The target was a MoaD/ThiS family protein from Paenibacillaceae, and the sequence used may be only one domain of it. Proteins of this family are small sulfur carriers with a ubiquitin-like fold.

Target sequence: MRIEASVPGLLTDCTGGRAKFPLEADTLREALDRMFSDYPLLKRHVYNENGEVRKHVLLCYNKDNIDWLDDLDIPLRPGDKLFVMQLVSGG

The site had two different characters. One part was a strand surface rich in apolar side chains, with V57, L58, C60, F83, V84 and M85 of the target close together and the backbone of Q86, L87 and V88 alongside. The other was a more polar corner where the target's W68 sat among N65, D67 and D70.

The binder was a nanobody, a single antibody domain that reaches its target mainly through three loops, CDR1, CDR2 and CDR3. Residues are numbered sequentially along each chain, not by an antibody scheme.

Starting nanobody: QVQLQESGGGLVQPGGSLRLSCSASGSISDLNILGWYRQALGKQRELVANIFASGRAKYIDSVKGRFTISRDNAKNMVYLQMNSLKPEDTAVYFCNALEWDDGDDVLFSMYWGQGTQVTVSS

Predicted complex (target, then binder):
Amino acid sequence: MRIEASVPGLLTDCTGGRAKFPLEADTLREALDRMFSDYPLLKRHVYNENGEVRKHVLLCYNKDNIDWLDDLDIPLRPGDKLFVMQLVSGG
Amino acid sequence: QVQLQESGGGLVQPGGSLRLSCSASGSISDLNILGWYRQALGKQRELVANIFASGRAKYIDSVKGRFTISRDNAKNMVYLQMNSLKPEDTAVYFCNALEWDDGDDVLFSMYWGQGTQVTVSS
């Protein structure tokens, strides 16, 4: 299944200059694994040294924060999206 | 932009119950994720519960079965029902909201209330 991943403009240096890019995966877990395997510098910006998502970042699958999903082995569907979201500074 | 104000905290004996309320200055139907966090003295603020726009709720393991988050979009209120309270639940509880624009899916805003103290003591 091909889905679209999106990253903020400040992180495009980590993703080959692309703010949006495809991922080929059958489950959300596989999509996450492929994204961070393909873009290890992105992984460093998303996760801290303890393997936790940084406080100024969200990973969202469609409209859900991934950190709160019970199971990442969710089958992907056409039109599904994966977002790396960044907190708006100055708020 | 959105202002959040908590109420309902207080002193309660172990095993007791409290209901926290969070009033929003605007419509909560536009907010993507609503939640409650808590911060015990000398510790980092931790997530307690989230409720999503879909109505689905998630909880940390230590409060599952005891706490219930809910939302009332008509009243612009978020609630945290806390039952079977334990001394380790003692903390300042904060209402929290996350918001993002559907047209820009990679930036989000975060709003916090001022906090309400919950003390569970015999």

Every structure here was predicted, and binding effects were inferred from those models, not measured. The starting nanobody could not be placed on the target with confidence, so its contacts could not be read. It served as the first current lead.

The first mutant carried two CDR2 substitutions, F52V and Y59P. Per the run, the pair appeared to compromise predicted binding. Neither the old nor the new residues had a reliable position, so contacts could not explain the result. F52V did trade an aromatic ring for a small side chain, which may have left less surface for packing. The starting nanobody remained the current lead.

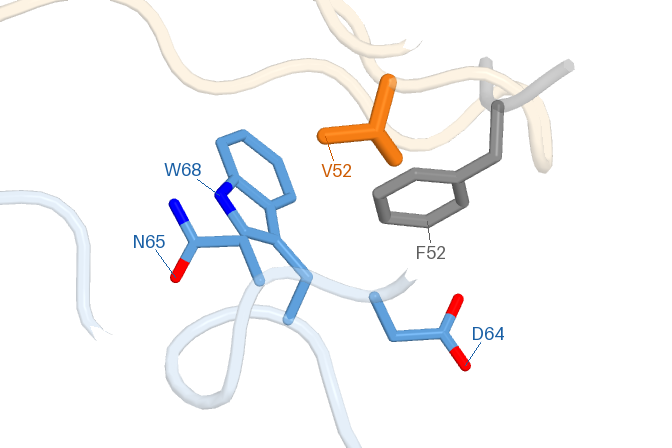
F52V in close-up, with the old side chain gray, the new one orange and the target's D64, N65 and W68 blue. Dashes in these pictures mark polar contacts in a single prediction; the description keeps to bonds found in a majority of the models.

The second mutant joined K58G in CDR2 to F108H in CDR3. Its predicted grip on the target loosened. K58G removed a positive charge and F108H replaced an apolar ring with a more polar one, but with no trustworthy placement before or after, neither change could be tied to a contact. The lead was unchanged.

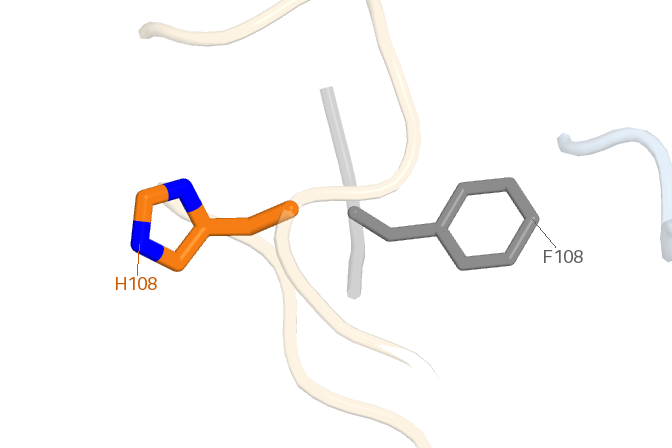
F108H in close-up, the old binder laid onto the new pose, with no target residue near enough to be drawn.

Next came Y59F in CDR2 with S109L in CDR3. The predicted effect of this pair on binding was neutral. The binder's L109 packed against the target's V88, an apolar match, while F59 only grazed W68. Those contacts brought no predicted gain, and the model does not show why. The substitutions were not carried forward.

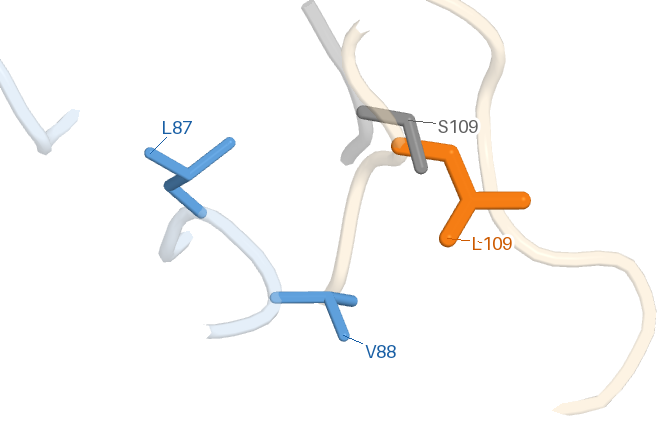
S109L in close-up, with the target's L87 and V88.

Another mutant changed two CDR3 aromatics, W100Y and F108V. Per the run, the combination appeared to compromise predicted binding. Contacts were again unreadable on both sides of the comparison, and the two changes could not yet be separated. The starting nanobody stayed in place.

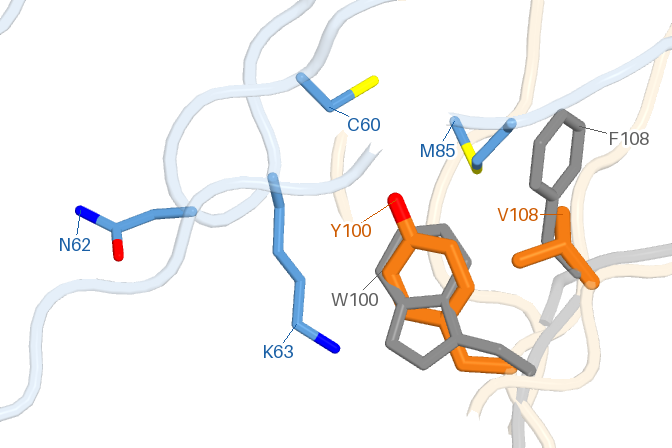
F108V and W100Y in close-up, the old binder laid onto the new pose, with the target's C60, N62, K63 and M85.

F108Y was then paired with its neighbor S109T in CDR3. The mutant's predicted grip on the target loosened. Tyrosine is phenylalanine plus a hydroxyl, so added polarity at position 108 may have been unwelcome, but no dependable contacts were available to test that idea. The lead did not change.

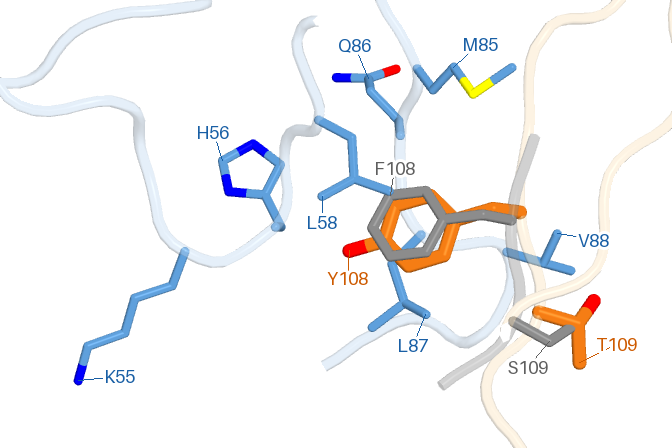
F108Y and S109T in close-up, with the target's K55, H56, L58, M85, Q86, L87 and V88.

D102F was tried alone, putting an aromatic ring in CDR3 where there had been a negative charge. Its predicted effect on binding was detrimental. Neither D102 nor F102 had a confident placement, so the contacts offered no reason. The lead kept D102.

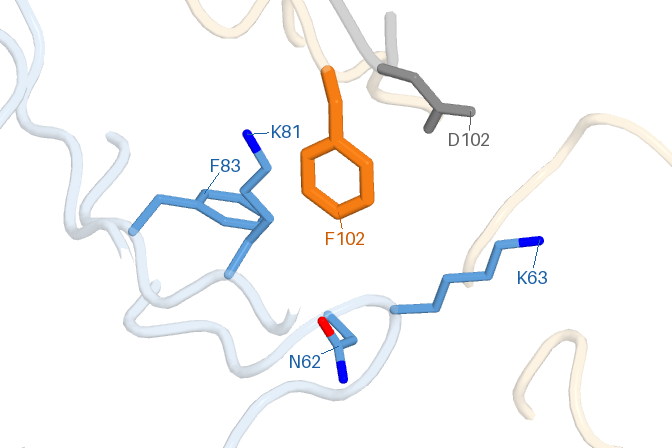
D102F in close-up, the old binder laid onto the new pose, with the target's N62, K63, K81 and F83.

L107V, also a single CDR3 substitution, kept the side chain apolar but shortened it. Per the run, it appeared to compromise predicted binding. Lost apolar surface is a possible reason, though no reliable contacts supported it. L107 was retained.

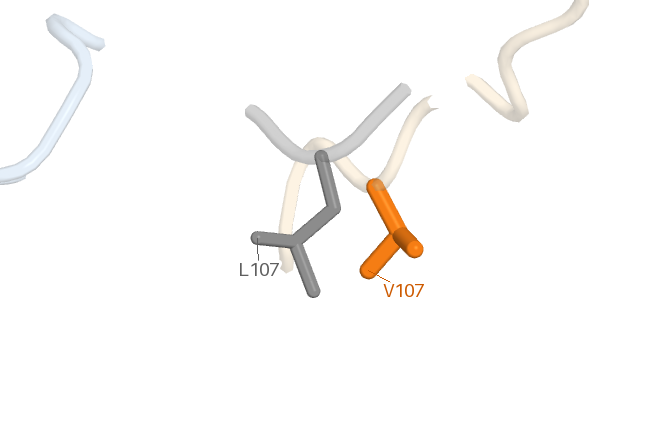
L107V in close-up, the old binder laid onto the new pose, with no target residue near enough to be drawn.

W100Y now returned, this time by itself. The mutant's predicted grip on the target tightened. Y100 packed on the target's L58 and M85, whereas W100 had offered no readable contact. The smaller aromatic may simply have fitted better. The earlier mutant with W100Y differed from this one only by F108V, so the comparison pointed to F108V as the costly half of that pair. W100Y was carried forward as the current lead.

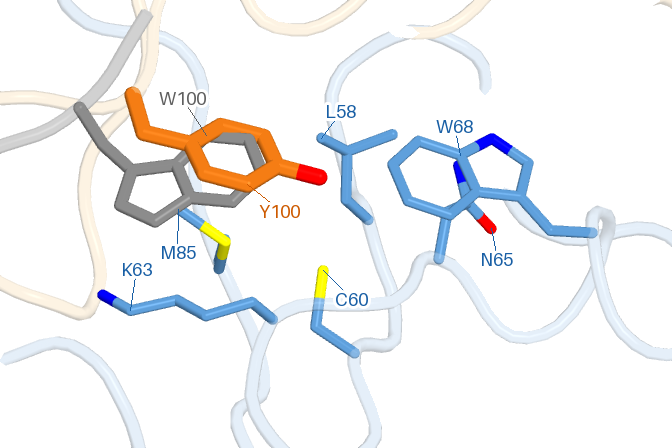
W100Y in close-up, with the target's L58, C60, K63, N65, W68 and M85.

With Y100 in place, F52N in CDR2 was combined with F108V in CDR3. The predicted effect on binding was detrimental. In the current lead, F52 packed on W68, while F108 lay against H56, V57, L58, M85, Q86 and L87 and its backbone hydrogen-bonded with the backbone of Q86 and V88. None of this could be read with confidence in the mutant. Valine's smaller surface would fill that apolar patch less well, though F52N may have contributed. The lead stood.

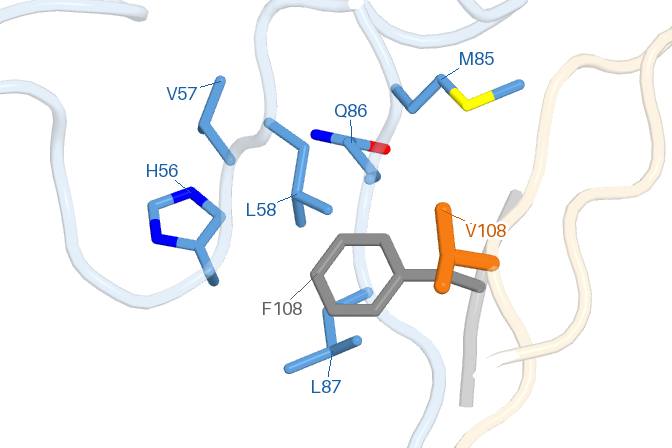
F108V in close-up, with the target's H56, V57, L58, M85, Q86 and L87.

F108W tested a larger aromatic at the same position. Per the run, it appeared to compromise predicted binding severely. The same broad packing and backbone hydrogen bonds were no longer confidently placed. Because tryptophan is also aromatic, its greater size is the likelier problem. F108 was kept.

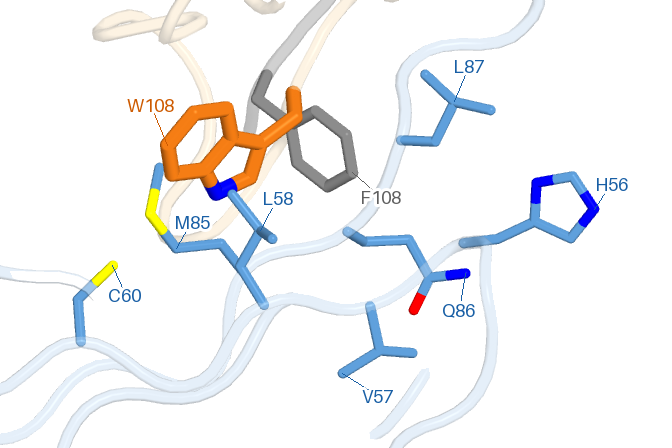
F108W in close-up, the variant laid onto the earlier design's pose, with the target's H56, V57, L58, C60, M85, Q86 and L87.

The following mutant carried V106F and M110V, both in CDR3. Its predicted grip on the target loosened. V106 had packed on S6, V7 and P8, with a backbone hydrogen bond to Q86, while M110 had made only slight contact with K55 and L87. Both sets became unreadable. Phenylalanine may have been too bulky for the place valine held, but the pair was not separated. Neither substitution was kept.

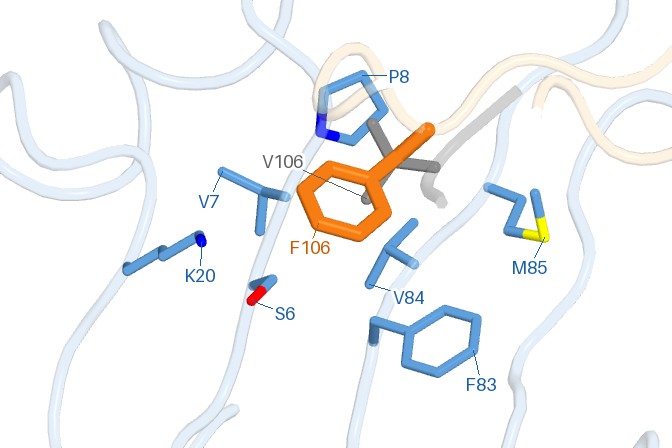
V106F in close-up, with the target's S6, V7, P8, K20, F83, V84 and M85.

D104G and F108V were introduced together in CDR3. Their predicted effect on binding was strongly detrimental. D104 had no steady contact with the target, whereas F108 had its wide apolar footing and backbone hydrogen bonds, which were no longer confidently modelled. The loss of aromatic surface at 108 is a plausible reason, but glycine's flexibility could also have mattered. The lead was unchanged.

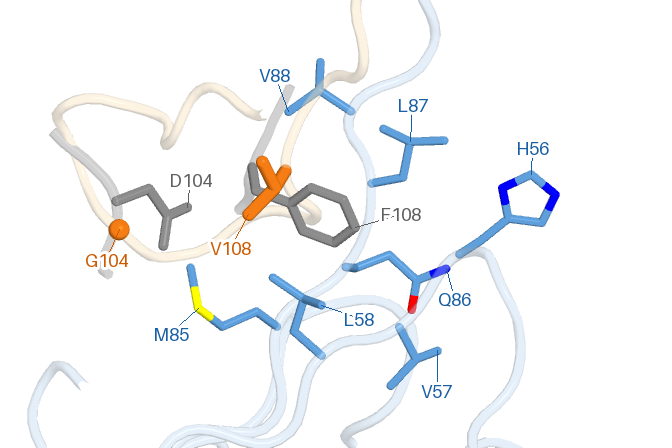
F108V and D104G in close-up, the variant laid onto the earlier design's pose, with the target's H56, V57, L58, M85, Q86, L87 and V88.

I33E in CDR1 was then combined with F52N in CDR2. Per the run, the pair appeared to boost predicted binding by a large margin. I33 had only skimmed the target's N65, but E33 hydrogen-bonded to N65 and W68 and also packed on W68. N52 still packed on W68, as F52 had. Elsewhere, the binder's N50 gained packing on W68 and Y100 gained C60. A polar, hydrogen-bonding side chain plausibly suited this corner better than isoleucine, although the two substitutions were never tested apart. Both joined W100Y in the current lead.

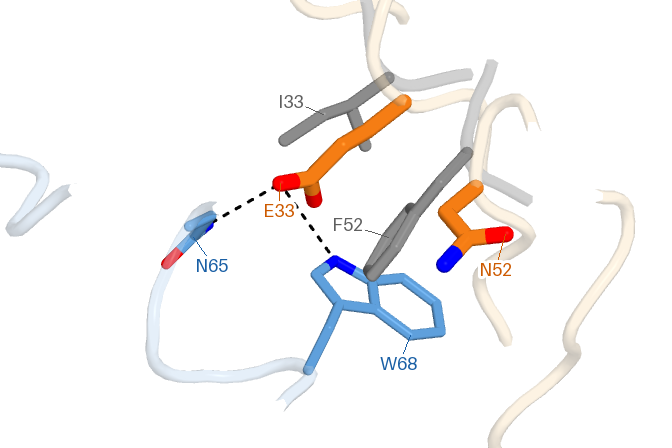
I33E and F52N in close-up, with the target's N65 and W68.

N52Y in CDR2 and Y100M in CDR3 came next. The mutant's predicted grip on the target loosened greatly. Y52 still packed on W68, and M100 kept the contacts of Y100 with L58, C60 and M85. The binder's L47 and K58 even gained contacts with W68, and K58 formed a salt bridge with D70. What disappeared was E33's hydrogen bonding to N65 and W68 and its packing on W68. The bulkier Y52 may have disturbed E33, but the pair leaves this open. The lead kept N52 and Y100.

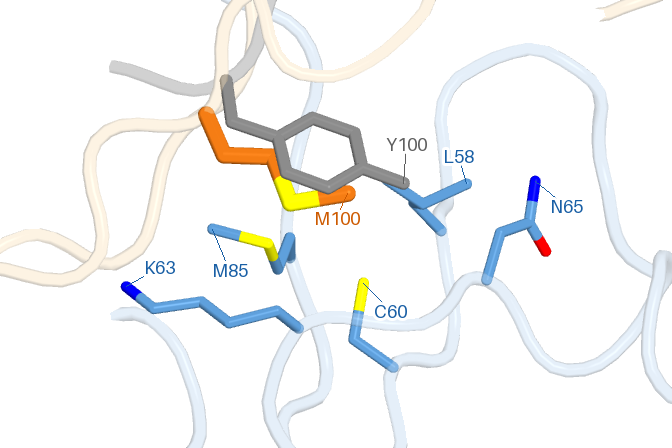
Y100M in close-up, with the target's L58, C60, K63, N65 and M85.

V106K and F108E placed two charges in CDR3. Their predicted effect on binding was strongly detrimental. V106 had packed on S6, V7 and P8, and F108 on the strand surface from H56 to L58 and M85 to L87. Neither those contacts nor the accompanying backbone hydrogen bonds could be placed confidently afterward. Charged side chains are poor partners for apolar surface, a likely reason here. The lead was retained.

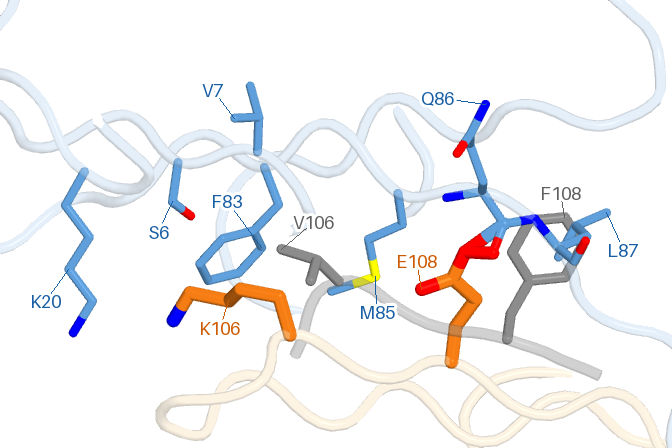
F108E and V106K in close-up, with the target's S6, V7, K20, F83, M85, Q86 and L87.

Another mutant joined R56K in CDR2 to D102F in CDR3. Per the run, the pair appeared to boost predicted binding. K56 reproduced all the contacts of R56: packing on W68, a hydrogen bond to its backbone and a salt bridge with D70. D102 had made no steady contact, whereas F102 packed on C60, K63, F83 and M85, and Y100 gained N65. The new apolar packing is a plausible source of the gain, but the pair was not split, and D102F alone had fared worse in the starting nanobody. Both substitutions were carried forward.

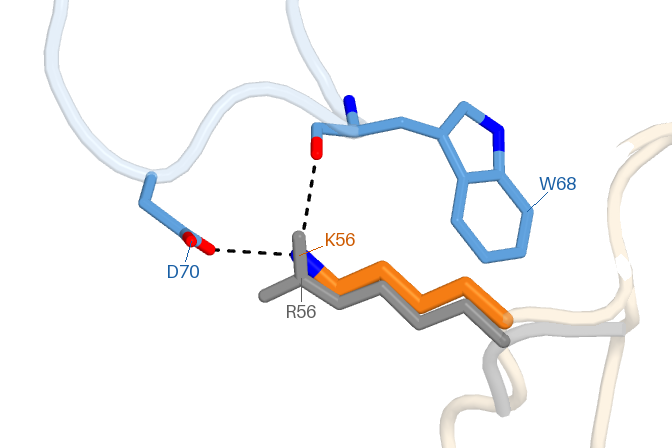
R56K in close-up, with the target's W68 and D70.

That last mutant was the overall best, predicted to bind far better than the starting nanobody. It carried I33E, F52N, R56K, W100Y and D102F.

Final nanobody: QVQLQESGGGLVQPGGSLRLSCSASGSISDLNELGWYRQALGKQRELVANINASGKAKYIDSVKGRFTISRDNAKNMVYLQMNSLKPEDTAVYFCNALEYDFGDDVLFSMYWGQGTQVTVSS

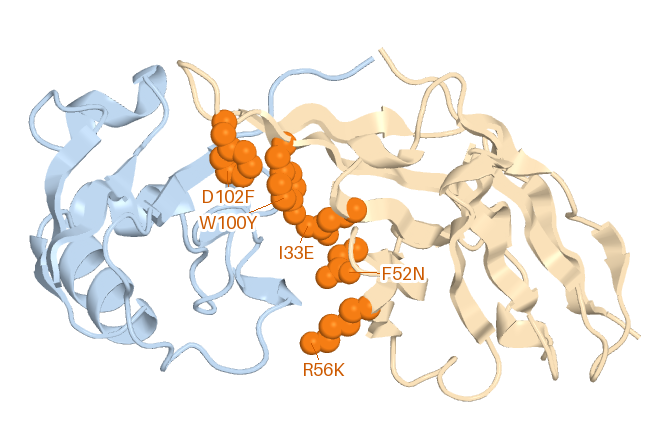
The whole final complex, with the target pale blue, the binder pale orange and the side chains that differ from the start shown as orange spheres.

Taken together, the predictions favored a binder with an apolar CDR3 and a polar, charge-matched CDR1 and CDR2. In CDR3, F108 was the broadest contact. Valine, tryptophan, tyrosine, histidine and glutamate all fared worse there, though only tryptophan was tested alone and only valine was isolated by comparison. V106 and L107 were also best left as medium-sized apolar residues: L107V was worse alone, while V106F and V106K were worse in pairs. Position 100 favored tyrosine over tryptophan, and methionine remains unresolved because it came with N52Y. Phenylalanine at 102 looked useful only in the later background, alongside R56K.

Around the target's W68, the predictions favored E33 with N52, a pairing whose credit cannot be divided. A positive charge at 56 suited D70, and lysine served as well as arginine in contacts. K58 paired with D67 in the final model, and D105 reached P8 and the backbone of G9. The main things to avoid were charge at 106 or 108, a smaller or larger side chain at 108 and, more tentatively, bulk at 52 that might disturb E33.